# Nanobody changes at the surface of a nucleotidyltransferase domain

A tyrosine on a helix, flanked by aspartates, marks this site on a polymerase beta nucleotidyltransferase domain-containing protein from the Patescibacteria group. The binder is a 123-residue nanobody. All structures and binding outcomes here are computed predictions, not measurements.

Target: MGRIVLDGRDIEPLKAVGVKAVILFGSQALGIAREGGDWDVAVIGSKSKVAYDAVYDIMTAKINQLVDIDIVFLREAPLELQKHVAKYGVVLFQESPNVFADFKQRLMLDYADFAPHRYIFQKATMDRIPL

Starting nanobody: QVQLVESGGGLAKPGGSLRLSCVATGTLENIERWGWYRQAPGKDRELVAEIRRKDRTRYADSVKGRFTISRDDAKNAVYLQMSDLKSEDTAVYYCNIRDYDEGYPYEASKKYWGQGTRVTVSS

Predicted complex (target, then binder):
Amino acid sequence: MGRIVLDGRDIEPLKAVGVKAVILFGSQALGIAREGGDWDVAVIGSKSKVAYDAVYDIMTAKINQLVDIDIVFLREAPLELQKHVAKYGVVLFQESPNVFADFKQRLMLDYADFAPHRYIFQKATMDRIPL
Amino acid sequence: QVQLVESGGGLAKPGGSLRLSCVATGTLENIERWGWYRQAPGKDRELVAEIRRKDRTRYADSVKGRFTISRDDAKNAVYLQMSDLKSEDTAVYYCNIRDYDEGYPYEASKKYWGQGTRVTVSS
């Protein structure tokens, strides 16, 4: 579980810019971070400067140390990173109870492995995952 | 395309002062975030000061009250005023730009680094 709690005043700016979920991942989510270690944050939602700035501002306000914050937009990330976040990510915010669960379910369906033609089919399925 | 050049390092005695400068060339519009990092021999690089637009500043506890970060947007420059220097401040200091990049496929920001300027504090 993350050490960061987002409340309604944090959440409203995120919703306003189309951020559907904020997911902590990496060493902080795994509980193995060094003191002063980087924070890795995944965003479900459309990539934009306003979304990036909103997430950065909220995370810096909640973290009591001067640390690097790395933000990724999950839909555009390589599948291996999406798998990592799906498996180990800790939800800090989601706009509805099913956002992260739906992301995980759709990603799991895309890993059925039969033949090279399934890669083409899986790619088409991934393109339909909501932002 | 973007290059960062640090300057102002050198030898100082404990209690002394130095002012570091960093200039970005190759135009970046709307630089949101500058940072100063340092790396002492055998240690990990650490962020010591950050400045965002509207002069919003943050400092590592180890330098708070002794270092001051400032920026000059007309010159695309960031500065680090270091006062009351201590031997543990000895390191190579790097400036950094970290800002949103629309063109990068999934990482939300690009990072640009300078080559560093050495600060040595010794009696």
């Amino acid at each position: 579980m993350g050490r960061i709690v987002l409340d309604g005043r944090d959440i409203e700016p995120l919703k306003a810019v189309g951020v559907k979920a904020v997911i902590l991942f990496g060493s902080q989510a795994l509980g193995i971070a060094r003191e002063g270690g980087d924070w890795d944050v995944a965003v479900i939602g459309s990539k934009s400067k306003v979304a990036y700035d909103a997430v950065y501002d909220i995370m810096t306000a909640k973290i009591n140390q001067l640390v690097d914050i790395d933000i990724v937009f999950l839909r555009e990330a390589p599948l291996e990173l999406q798998k990592h976040v799906a498996k180990y990510g800790v939800v800090l915010f989601q706009e509805s109870p099913n956002v992260f669960a739906d992301f995980k379910q759709r990603l799991m369906l895309d890993y059925a492995d039969f033949a090279p033609h399934r890669y083409i089919f899986q790619k088409a399925t991934m393109d339909r995952i909501p932002l | 395309q973007v290059q960062l050049v640090e300057s102002g390092g050198g030898l100082a005695k404990p209690g002394g002062s130095l002012r570091l400068s960093c200039v970005a060339t190759g135009t970046l519009e709307n630089i949101e975030r500058w940072g100063w990092y340092r790396q002492a021999p055998g240690k990990d690089r650490e962020l010591v000061a950050e400045i965002r637009r509207k002069d919003r500043t943050r400092y590592a506890d180890s330098v708070k009250g002794r270092f001051t970060i400032s920026r000059d947007d007309a010159k695309n420059a960031v500065y680090l005023q270091m006062s009351d220097l201590k031997s543990e401040d000895t390191a190579v200091y790097y400036c950094n730009i970290r800002d949103y990049d629309e063109g990068y496929p999934y990482e939300a920001s690009k990072k640009y680094w300078g080559q560093g300027t050495r600060v040595t504090v010794s009696s």

Numbering is sequential along each chain and follows no antibody scheme. The tyrosine, target Tyr56, meets binder Arg33, Glu50 and Arg52, and the two arginines pair with target Asp53 and Asp57, respectively. In the binder's CDR3 loop, Arg98 pairs with target Asp68 and Asp70, while Tyr100 lies against target Lys47, Ser48, Lys49 and Tyr52.

## Round 1: Arg56Tyr

When Arg56Tyr is introduced, the predicted complex is about as tight as before. This CDR2 arginine only grazes target Asp57, and the tyrosine finds no lasting partner, so there seems little to lose. The starting design is kept.

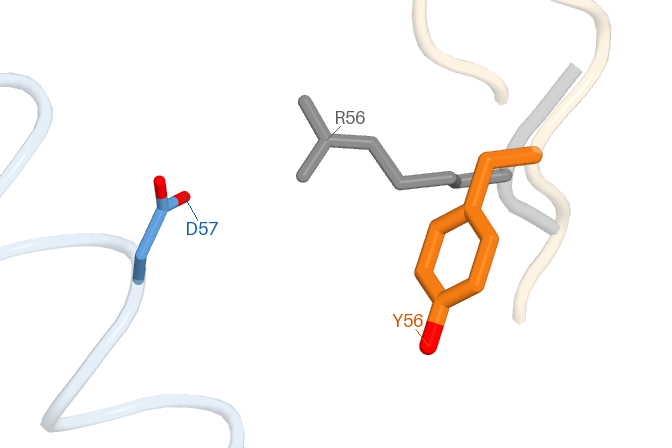
Arg56Tyr near target Asp57, with the old side chain gray, the new one orange and the target blue. In every panel, a dashed line is a polar contact in that particular model; only those that persist from model to model count as bonds in the text.

## Round 2: Arg58Tyr, Asp99Tyr and Ser109Phe

The changes Arg58Tyr, Asp99Tyr and Ser109Phe make the binder's predicted hold far looser. In CDR2, Arg58 rests on target Thr60 and Leu66 and hydrogen-bonds to the Gln65 backbone. In CDR3, Asp99 skims target Lys49 and Ser109 sits against Tyr52. The variant cannot be placed reliably and is dropped. Three new rings may crowd the interface, but none can be blamed individually.

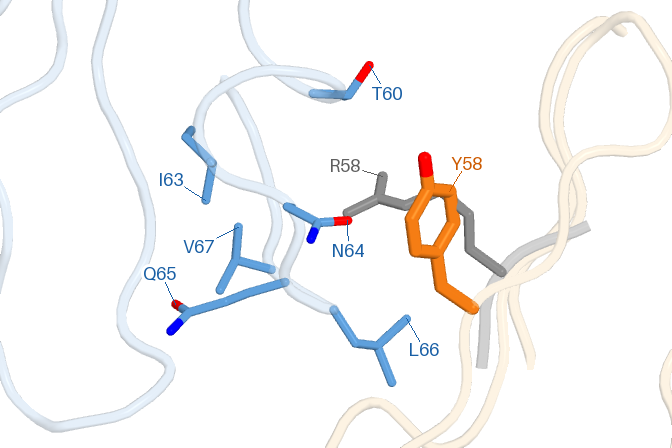
Arg58Tyr beside target Thr60, Gln65 and Leu66.

## Round 3: Arg52Trp, Arg58Leu and Tyr100Glu

For Arg52Trp, Arg58Leu and Tyr100Glu, predicted binding deteriorates sharply. The changes remove the charge that pairs with target Asp57, shorten the side chain on Thr60 and Leu66, and replace the ring against Tyr52 with an acid. Any of these could matter, since no dependable bound arrangement emerges. The starting design stays.

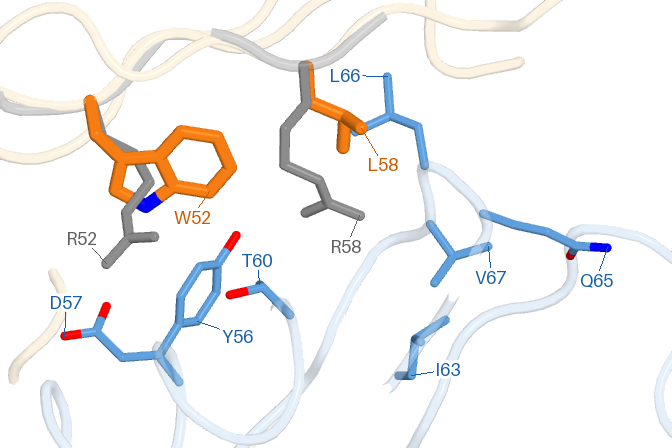
Arg58Leu and Arg52Trp overlaid on the earlier pose, near target Tyr56, Asp57, Thr60 and Leu66.

## Round 4: Glu32Gln

With Glu32Gln in CDR1, the modelled complex is essentially no different in strength. Glutamine removes a negative charge close to target Asp53 and leans on Tyr52. That looks favorable, and the contacts do not explain why it brings no gain. The change is set aside.

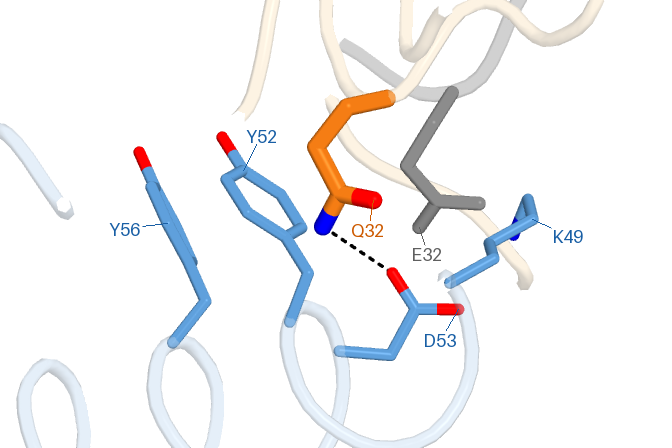
Glu32Gln among target Lys49, Tyr52, Asp53 and Tyr56.

## Round 5: Tyr106Met

The change is Tyr106Met, and its predicted effect is a tighter hold. The CDR3 tyrosine lies on target Glu76, Ala77 and Pro78 and shares a backbone hydrogen bond with Phe73, whereas methionine makes no persistent contact.

The gain may instead come from an accompanying shift of the binder. Its Glu32 now meets target Tyr52, its Arg52 adds a salt bridge to Asp53, and its Tyr100 bonds to the Lys49 backbone, although bonds to the target backbone at Gln65 and Ile69 are lost. This becomes the best design so far.

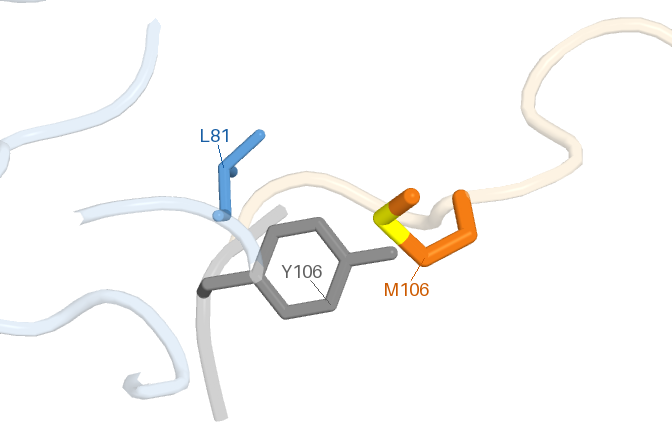
Tyr106Met and target Leu81, with the old binder overlaid on the new pose.

## Round 6: Tyr59Ala, Asp101His and Tyr104Phe

For Tyr59Ala, Asp101His and Tyr104Phe, predicted binding holds steady. Binder position 59 only brushes target Leu66 with either side chain, and either ring at 104 rests on Leu81. His101 loses a backbone hydrogen bond to target Lys47, perhaps offset by new salt bridges from binder Arg33 and Arg98 to Asp70 and Asp38. None of the three is kept.

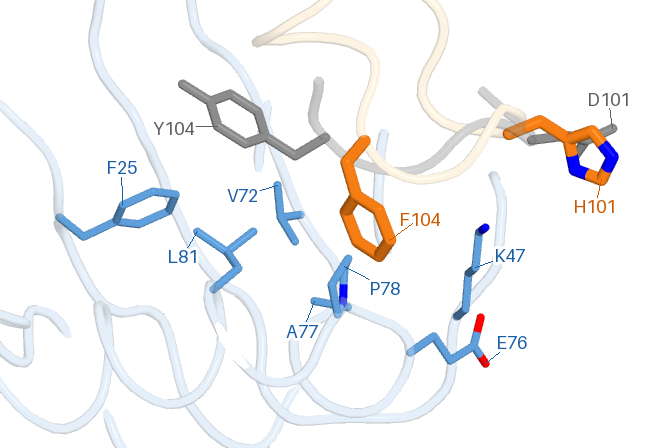
Tyr104Phe and Asp101His near target Lys47, Pro78 and Leu81.

## Round 7: Tyr104Arg

When Tyr104Arg is introduced, the computed complex is about equally tight. The CDR3 ring on target Leu81 gives way to an arginine that just reaches Val72, Pro78 and Leu81, suggesting that this aromatic contact is dispensable. The best design so far is unchanged.

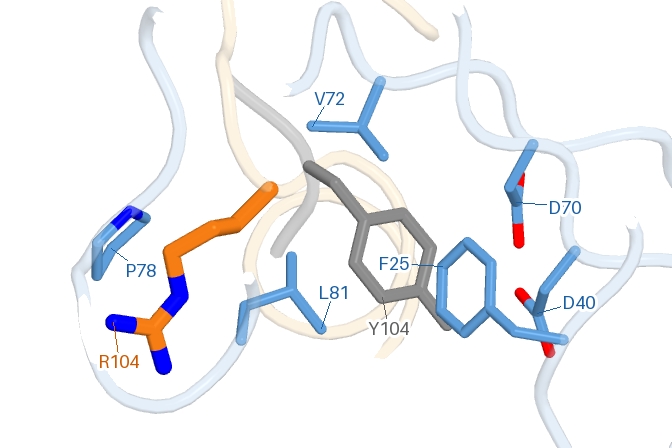
Tyr104Arg near target Val72, Pro78 and Leu81.

## Round 8: Tyr100Trp

The change Tyr100Trp leaves the predicted hold neither tighter nor looser. Tryptophan covers the same target residues, Lys47, Ser48, Lys49 and Tyr52, without tyrosine's hydrogen bonds to the Ser48 and Lys49 backbone. Aromatic packing may therefore matter more here than those bonds. Tyrosine is retained.

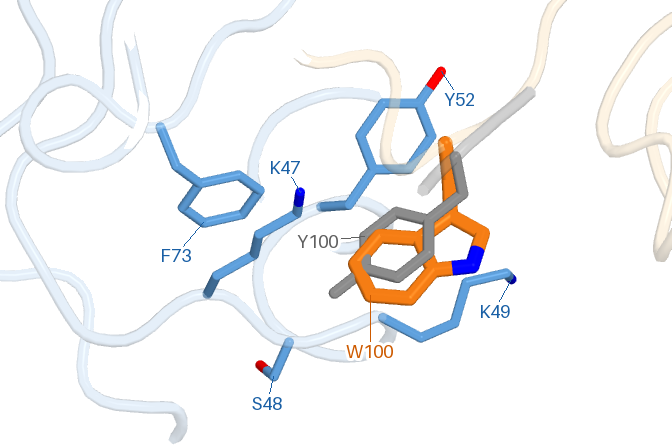
Tyr100Trp against target Lys47, Ser48, Lys49, Tyr52 and Phe73.

## Round 9: Arg52Lys, Arg58Ile and Arg98Leu

For Arg52Lys, Arg58Ile and Arg98Leu, expected binding deteriorates greatly. Binder Arg52 bridges target Asp53 and Asp57 while lying on Tyr56, Arg58 covers Thr60 and Leu66, and Arg98 pairs with Asp70. Lysine lacks arginine's flat, multiply bonding head, and the other replacements lack its charge. These losses plausibly add up, though the variant yields no trustworthy structure to check. It is discarded.

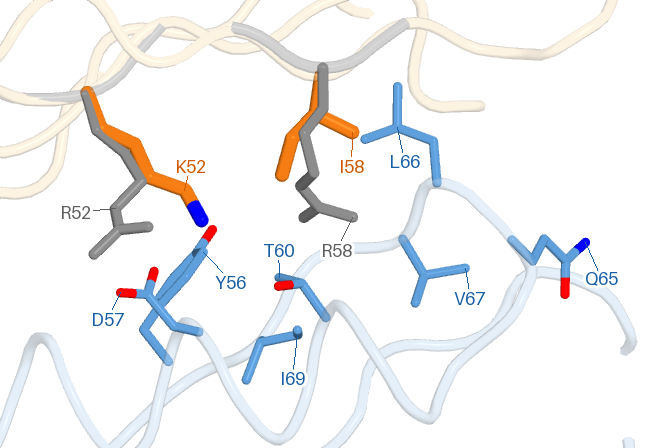
Arg52Lys and Arg58Ile overlaid on the earlier pose, near target Tyr56, Asp57, Thr60 and Leu66.

## Round 10: Arg53Asp

With Arg53Asp in CDR2, the predicted strength of the complex is much the same. Reversing the charge turns a repulsion from target Lys49 into a salt bridge, but puts the new acid near the target's own Asp53. The two effects may cancel, and arginine stays.

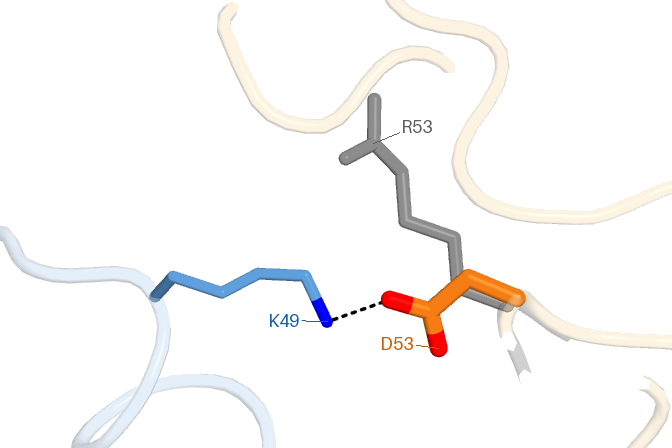
Arg53Asp beside target Lys49.

## Round 11: Arg33Asn

The change is Arg33Asn, and the modelled hold becomes looser. In the best design so far, this CDR1 arginine pairs with target Asp68, whereas the shorter, neutral asparagine has no stable partner. The binder shifts and its Glu32 leaves target Tyr52. Binder Lys110 takes up Asp68, apparently without making good the loss. The change is rejected.

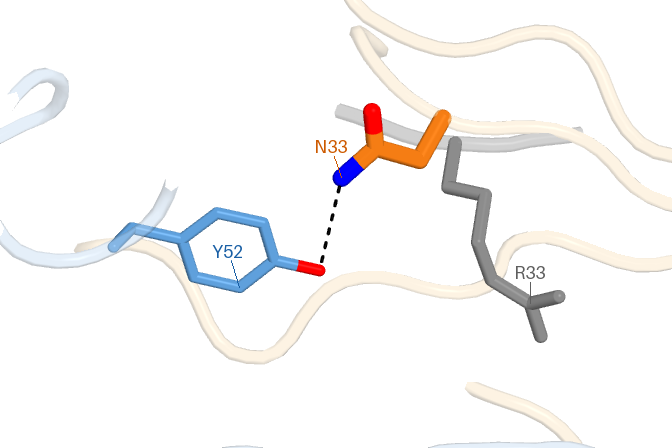
Arg33Asn and target Tyr52, with the old binder overlaid on the new pose.

## Round 12: Asn30Ser, Arg56Tyr and Tyr104Trp

For Asn30Ser, Arg56Tyr and Tyr104Trp, predicted binding deteriorates. Binder Asn30 has only a glancing contact with target Lys49 to lose, but Arg56 by now forms a salt bridge with Asp57, which tyrosine cannot replace. Trp104 leaves target Leu81 and hardly reaches Glu76 and Thr125. The binder also moves, its Arg33 trading target Asp68 for Asp53 and Asp57. No single cause can be isolated, and the set is dropped.

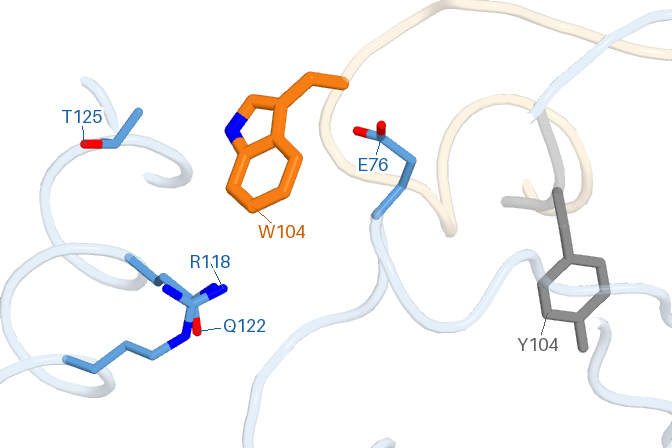
Tyr104Trp near target Glu76 and Thr125, with the old binder overlaid on the new pose.

## Round 13: Tyr104Arg, Pro105Gly and Glu107Arg

When Tyr104Arg, Pro105Gly and Glu107Arg are introduced, the predicted complex is tighter. Arg104 gives up packing on target Leu81 and sits near the like-charged Lys47, while positions 105 and 107 have no consistent contact before or after. Their neighbors gain instead: binder Asp101 lies against target Phe73 and bonds to its backbone, and Glu102 meets Asp70.

Glycine may let CDR3 settle differently, and added positive charge may suit the acidic site. Tyr104Arg alone is neutral in round 7, so the gain appears to need at least one of the other changes. All three join Tyr106Met in the best design so far.

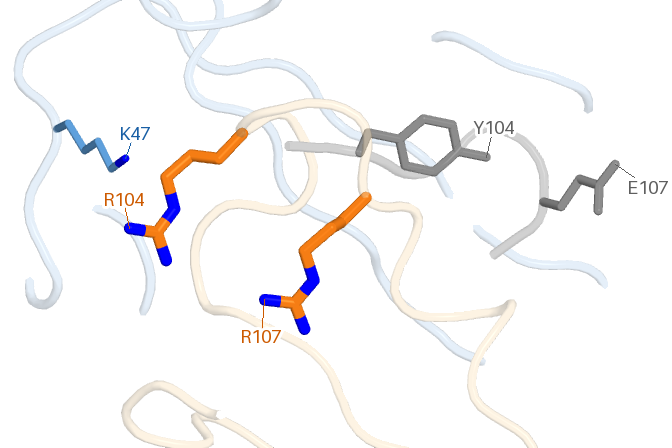
Tyr104Arg and Glu107Arg with target Lys47, the old binder overlaid on the new pose.

## Round 14: Arg52Trp, Asp101Met and Glu102Met

The changes Arg52Trp, Asp101Met and Glu102Met leave the computed hold far looser. Trp52 lies on target Tyr52 and Tyr56 but forfeits the salt bridges to Asp53 and Asp57. Met101 has only a backbone hydrogen bond to target Lys47, losing the salt bridge there and the Phe73 contacts, and Met102 loses the backbone pairing with Ile71. The binder shifts, and nonpolar bulk seems a poor substitute for this polar network. None is kept.

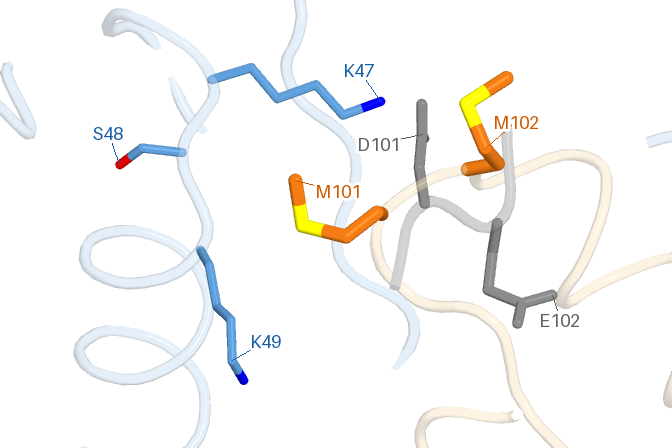
Asp101Met and Glu102Met near target Lys47, Ser48 and Lys49, with the old binder overlaid on the new pose.

## Round 15: Glu50Asn, Gly103Asn and Gly105Ala

For Glu50Asn, Gly103Asn and Gly105Ala, modelled binding deteriorates. Asn50 keeps the hydrogen bond to target Tyr56 and adds one to Asp68, but no longer packs against Tyr56 and Leu66. Position 103 stays in marginal contact around target Ala77 and Pro78, and 105 still has no regular partner. Binder Asp101 loses its Phe73 contacts, possibly because replacing the glycines restricts the loop. The changes are not adopted.

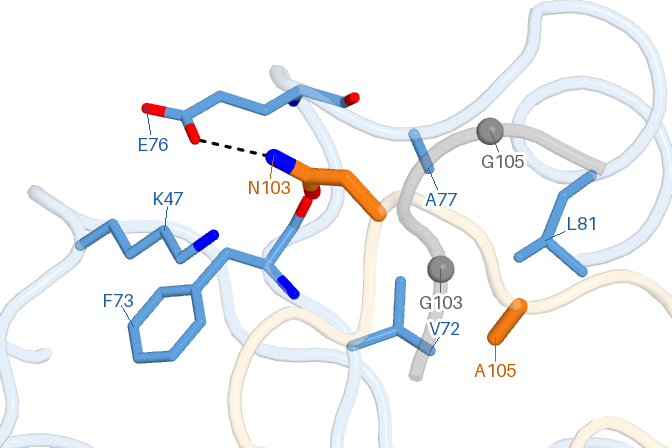
Gly103Asn and Gly105Ala near target Lys47, Phe73, Glu76 and Ala77.

## The resulting design

The best design overall comes from round 13 and carries Tyr104Arg, Pro105Gly, Tyr106Met and Glu107Arg. Its predicted binding is far better than that of the starting nanobody, and its interface is modelled with confidence.

Final nanobody: QVQLVESGGGLAKPGGSLRLSCVATGTLENIERWGWYRQAPGKDRELVAEIRRKDRTRYADSVKGRFTISRDDAKNAVYLQMSDLKSEDTAVYYCNIRDYDEGRGMRASKKYWGQGTRVTVSS

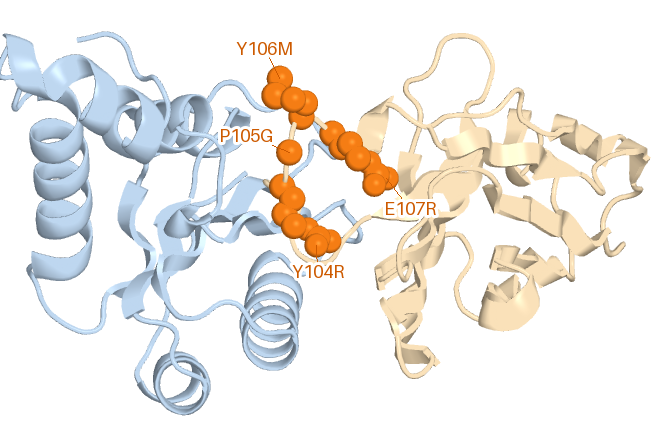
The final complex, with the target pale blue, the binder pale orange and the changed side chains as orange spheres.

## What the target wants from a binder

The predictions favor arginines facing the target's aspartates: binder Arg52 at Asp53 and Asp57, Arg33 at Asp68, and Arg98 at Asp68 and Asp70. They also favor long side chains over target Tyr56, Thr60 and Leu66, supplied by binder Glu50 and Arg58. Of these binder residues, only Arg33 is tested alone, so the case for the others rests on contacts and combined changes.

In CDR3, the models accept tyrosine or tryptophan at 100, against target Lys47 through Lys49 and Tyr52. They appear to prefer a loop that lets binder Asp101 and Glu102 bond to the target backbone at Phe73 and Ile71, probably helped by glycines at 103 and 105. The retained changes at 104 to 107 make little direct contact and likely act through loop shape or overall charge.

The predictions argue against trading several charged interface residues for aromatic or aliphatic ones, and against shortening Arg33 to a neutral amide. Relieving a single like-charge contact at binder position 32 or 53 brings no predicted benefit.